Substitutions in a nanobody designed against a tail terminator

The target was a tail terminator protein from Paenibacillaceae, possibly a single domain of it: MDMTAAVAALLREEYPECVVLTGEPGAGGSTPKPFIELRELSGSRQSMLGRRYRRQALLVLRYVPAEAPSPTPENAVSGMTDRLYSLMVSVALPGGGLLKGSGMSHERVDGTLLFKWGAAYDGIEVGQEPPLMRSLQEEVVTNG

The starting nanobody had this sequence: EVQLVESGGGLVQAGGSLRLSCVASGIISSDSRMAWYRQPPGNERDWVATIEGGSTAYADSVKGRFTVSRDNAKNTLYLQMNSLEPEDTATYYCWDQEHRIWGQGTLVTVSS

The site comprised the target's helical R12 and E13, a loop from Y15 to C18, a strand from V19 to L21, and loop residues between T22 and P32. Residues belong to the nanobody unless assigned to the target, and are numbered sequentially rather than by an antibody scheme. All structures and outcomes came from computation, not experiment. Each variant was made from and compared with the template, the best design up to that point.

The first variant combined R33K and Q97A. R33, in CDR1, had hydrogen-bonded to the backbone of target R12 and P16 and rested against that proline, while Q97, in CDR3, had bonded to the backbone of target V20. Computed binding went down. No reliable pose emerged, and either substitution could have been responsible.

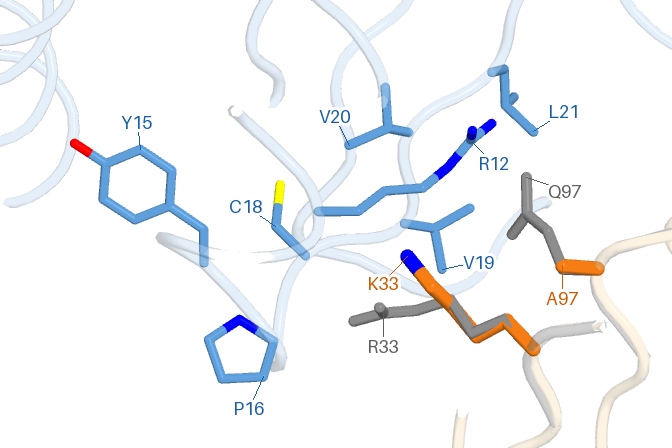
R33K and Q97A laid onto the template's pose near target R12, P16 and V20, with old side chains gray, new ones orange and target residues blue. Only one of the repeated predictions is pictured each time, with dashes for its possible hydrogen bonds; the text follows the consensus of the predictions, so the two can differ.

R33Q changed only the arginine that bonded to target R12 and P16. This variant was expected to be a weaker binder, and its placement was uncertain. Glutamine can donate hydrogen bonds, but probably lacked the reach of arginine.

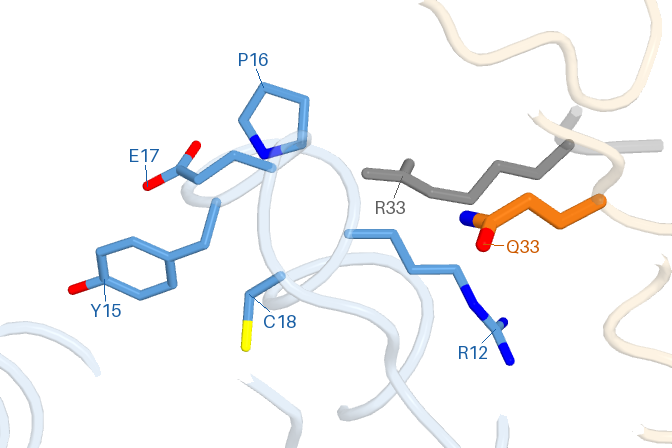
R33Q beside target R12, Y15 and P16.

A57L and W95L were tested together. A57, in CDR2, had lain against target P16, and W95, in CDR3, against target V19 and P32. The modelled interface deteriorated sharply, leaving no dependable pose. Leucine may have crowded the first position, underfilled the second, or both.

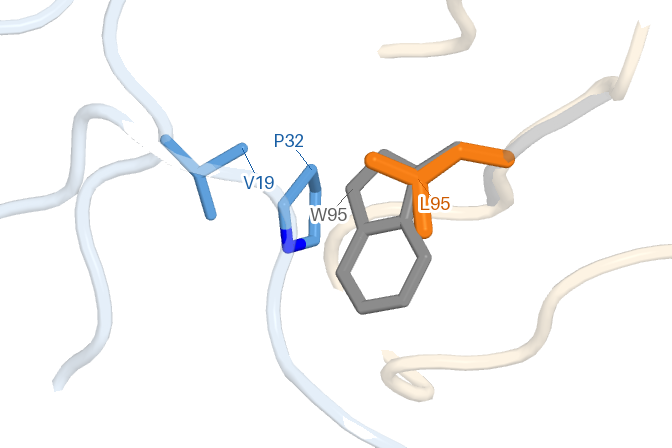
W95L laid onto the template's pose near target V19 and P32.

R33N put a short amide in place of the arginine that reached the backbone of target R12 and P16. Predicted binding fell, and the complex could not be modelled with confidence. Like glutamine, asparagine was presumably too short to span the gap.

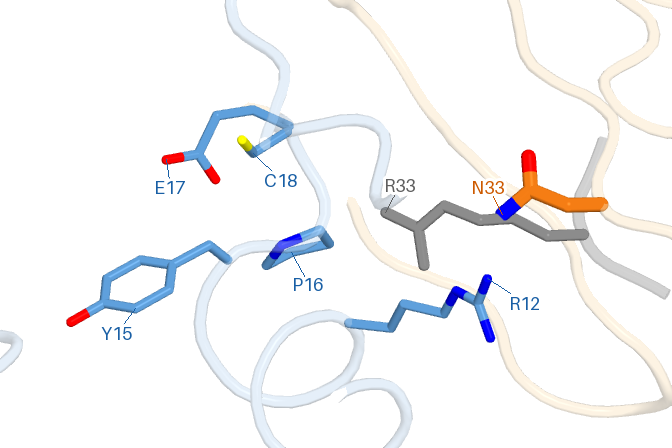
R33N near target R12, P16 and C18.

Q97W exchanged the glutamine bonded to target V20 for a bulky aromatic residue. The result was expected to be a weaker binder. With no trustworthy pose the cause stayed open, although an indole ring may have been too large beside the target's strand.

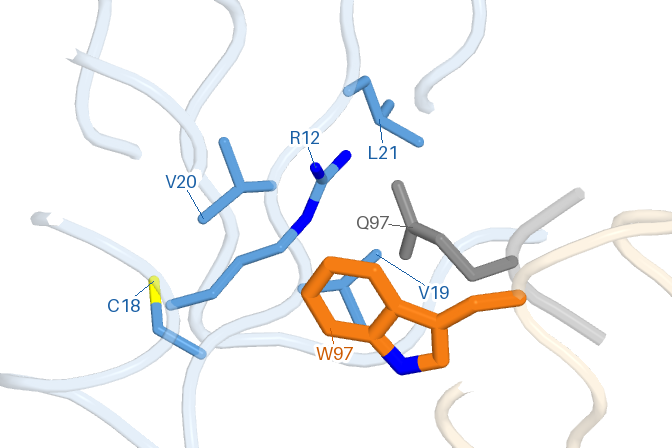
Q97W alongside target V19, V20 and L21.

R33F offered a flat, nonpolar ring where arginine had both bonded to and leaned on target P16. The modelled interface deteriorated and had no well-defined arrangement. Aromatic rings often stack on proline, but phenylalanine could not supply the side-chain hydrogen bonds that this loop seemed to need.

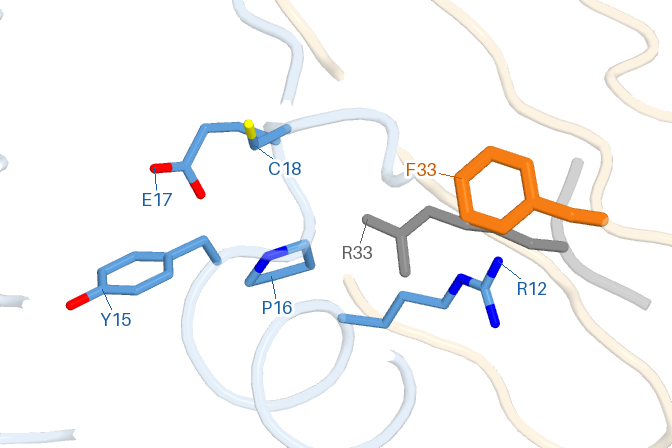
R33F next to target Y15, P16 and E17.

Another variant paired W95F with Q97I, altering the tryptophan on target V19 and P32 and the glutamine bonded to target V20. Computed binding was essentially unchanged, so the template was retained. F95 still touched target P32, I97 now covered target V19, and R100 met target P25. R33 lay against the like-charged target R12, and both R33 and T50 lost their hydrogen bonds to the target backbone. New nonpolar contacts may have offset those losses.

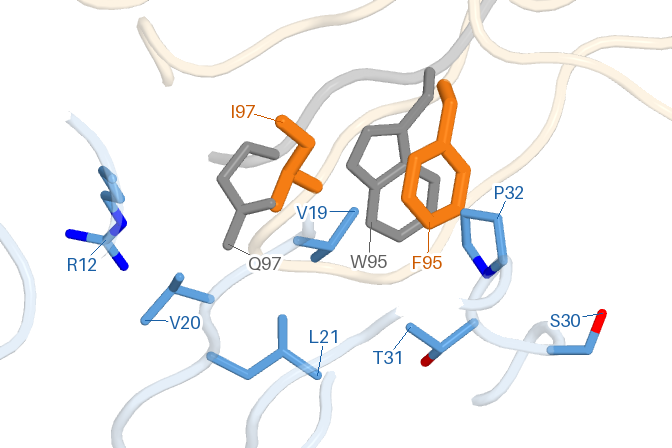
W95F and Q97I near target V19, V20 and P32.

T50L and R100Y came next. T50, in CDR2, had bonded to the backbone of target P16, while R100, in CDR3, had lain on target L21 and bonded to the backbone of target T22. The variant was expected to be a much weaker binder and gave no credible pose. Polar contacts were at stake in both places, and the effects could not be separated.

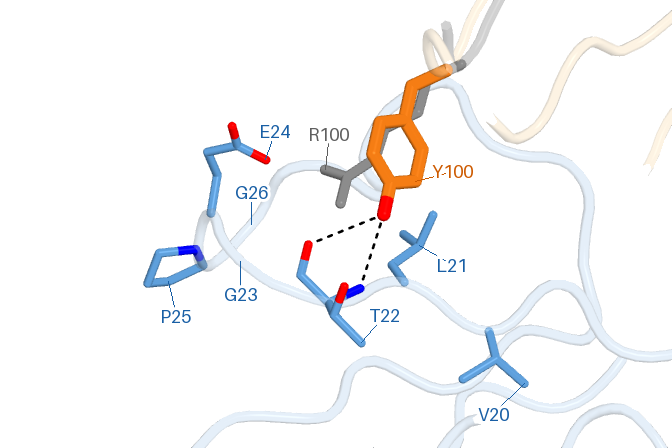
R100Y near target L21, T22 and E24.

R33E reversed the charge of the residue bonded to target R12 and P16. Computed binding dropped steeply, with no reliable pose. Although glutamate might have attracted target R12, it cannot donate hydrogen bonds and would probably have been repelled by backbone carbonyl oxygens.

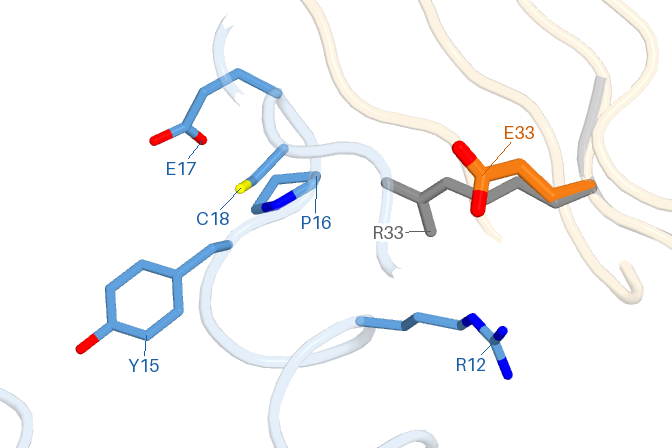
R33E laid onto the template's pose near target R12, P16 and E17.

R33T with R100Q replaced two arginines, one anchored at target R12 and P16, the other at target L21 and T22. The modelled interface deteriorated greatly, and no convincing pose remained. Shorter, neutral side chains plausibly missed the target backbone, though the share of each was unknown.

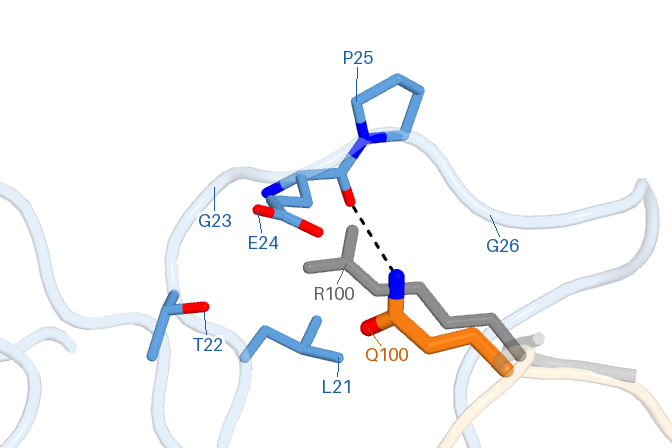
R100Q beside target L21, T22 and G23.

E52P altered a CDR2 glutamate that only grazed target R12. Computed binding went up, and this variant became the template. Proline made no lasting contact with the target, so the contacts did not explain the gain. Removing a negative charge near target E13, or changing the shape of CDR2, may have helped.

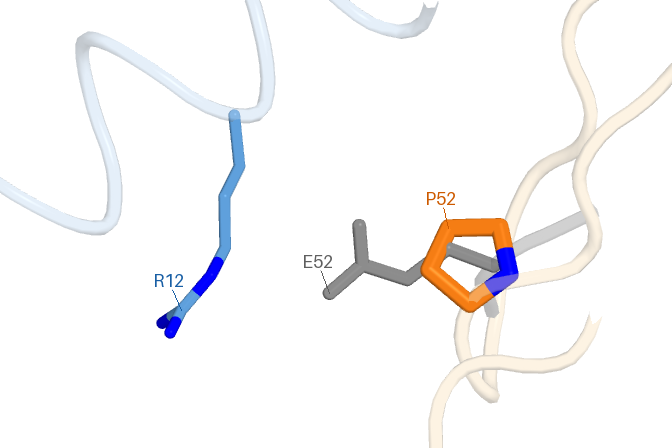
E52P near target R12.

R100K shortened an arginine that, in the new template, simply rested on target L21. The variant was expected to be a weaker binder. Lysine kept both that contact and the positive charge, leaving no evident cause, though arginine's broad guanidinium group may have suited the site better.

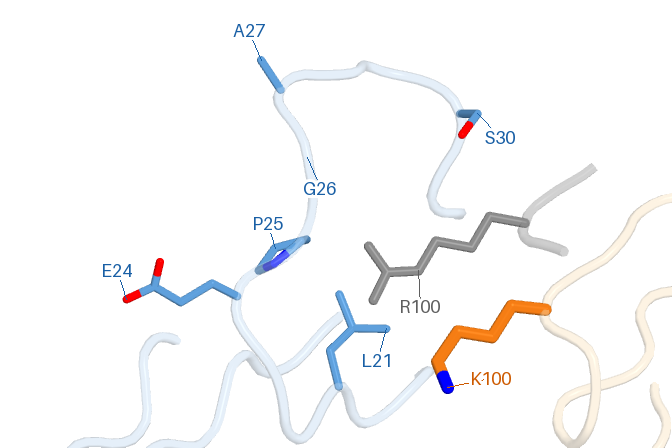
R100K near target L21, E24 and P25.

Q97E placed an acid of similar size where glutamine had bonded to the backbone of target V20. The modelled interface improved, and the substitution joined E52P in the template. E97 kept the backbone bond, packed against target V19 and V20, and formed a salt bridge with target R12. R33 gained bonds to the backbone of target Y15 and C18, while sitting close to target R12. The carboxylate probably helped both by pairing with the target's arginine and by easing its repulsion of R33.

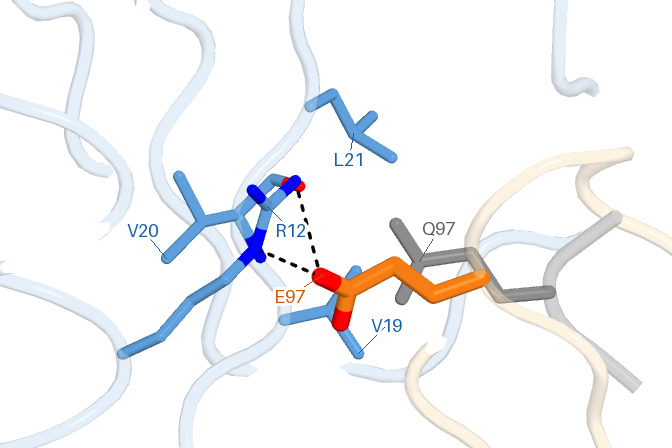
Q97E with target R12, V19 and V20.

R100K was tried again in this template, where R100 lay on target L21 and also bonded to the backbone of target T22 and E24. Computed binding went down. Lysine retained only the contact with target L21, and E97 no longer packed against target V20. This suggested that charge alone could not replace the reach and hydrogen bonding of arginine.

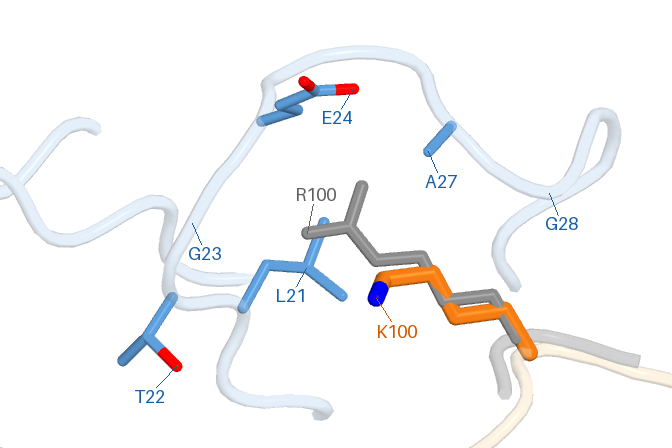
R100K beside target L21, T22 and E24.

P52N and G54S were then combined in CDR2. P52 had made no persistent contact, and G54 had just brushed target E13. The pair was expected to give a stronger binder, and both were carried into the template. N52 lightly touched target R12 and E13, S54 had no stable partner, and T50 gained packing against target P16. A small shift of the loop was a plausible cause, but neither substitution could be credited alone.

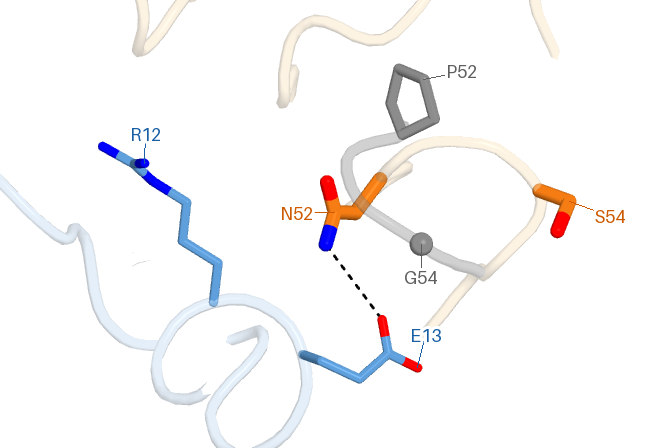
P52N and G54S near target R12 and E13.

R33L put an aliphatic side chain in place of an arginine that now bonded to the backbone of target R12, Y15, P16 and C18. Predicted binding fell drastically, and no pose could be trusted. Leucine presumably left that cluster of backbone groups without a partner.

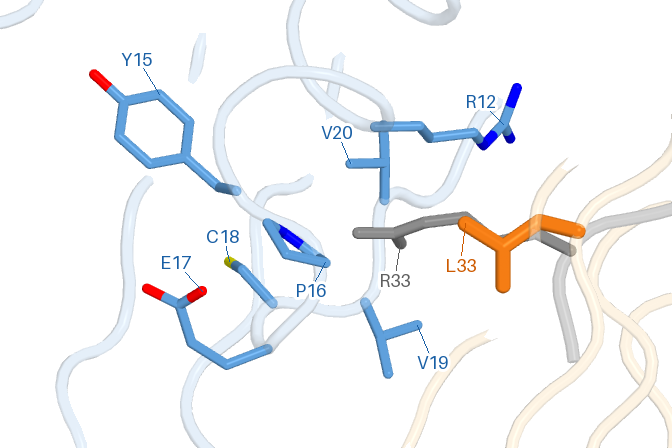
R33L near target R12, Y15, P16 and C18.

H99N changed a CDR3 histidine that had no consistent contact with the target. The modelled interface stayed about the same, and the template was kept. Asparagine found no partner either, which probably explained the lack of effect.

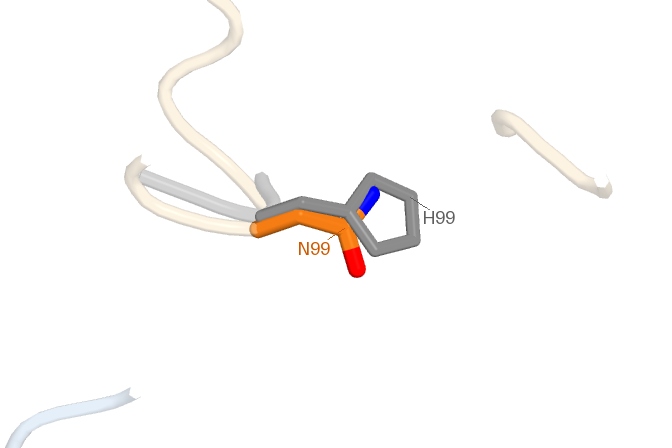
H99N, with no target residue close enough to be drawn.

The best design differed from the start by E52N (by way of proline), G54S and Q97E. It had a confidently modelled interface and was expected to be a much stronger binder: EVQLVESGGGLVQAGGSLRLSCVASGIISSDSRMAWYRQPPGNERDWVATINGSSTAYADSVKGRFTVSRDNAKNTLYLQMNSLEPEDTATYYCWDEEHRIWGQGTLVTVSS

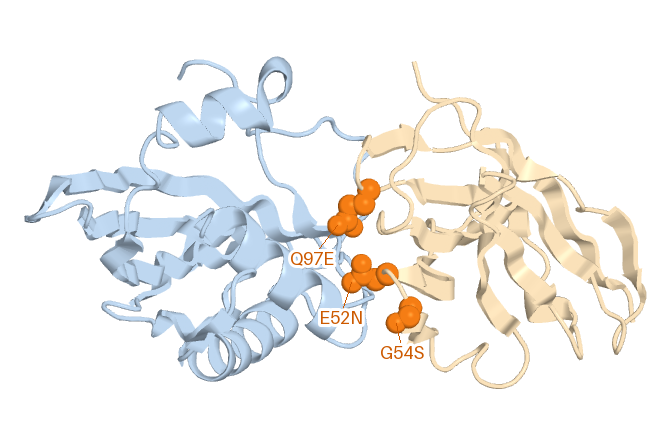
The final complex, with the target pale blue, the nanobody pale orange and side chains that differ from the start shown as orange spheres.

Overall, the predictions favored long hydrogen-bond donors facing the target's exposed backbone. Arginine was preferred at position 33, against target R12, Y15, P16 and C18, and at position 100, against target L21 and T22. Position 97 was best served by glutamate, which paired with target R12 and packed on target V19 and V20. In CDR2, the models favored replacing E52, with N52 and S54 the best combination tried, and S55 bonded to target E13 in the final model.

Two target prolines supplied much of the packing. Target P16 met W47, T50 and A57, while target P32 met Y37, W95 and W102. Of these nanobody residues, only T50, A57 and W95 were varied, always in pairs of substitutions, so their individual requirements remained uncertain, although F95 was tolerated alongside I97. The predictions argued against shorter, nonpolar or acidic residues at 33, lysine at 100 and tryptophan at 97, and against the combinations A57L with W95L and T50L with R100Y.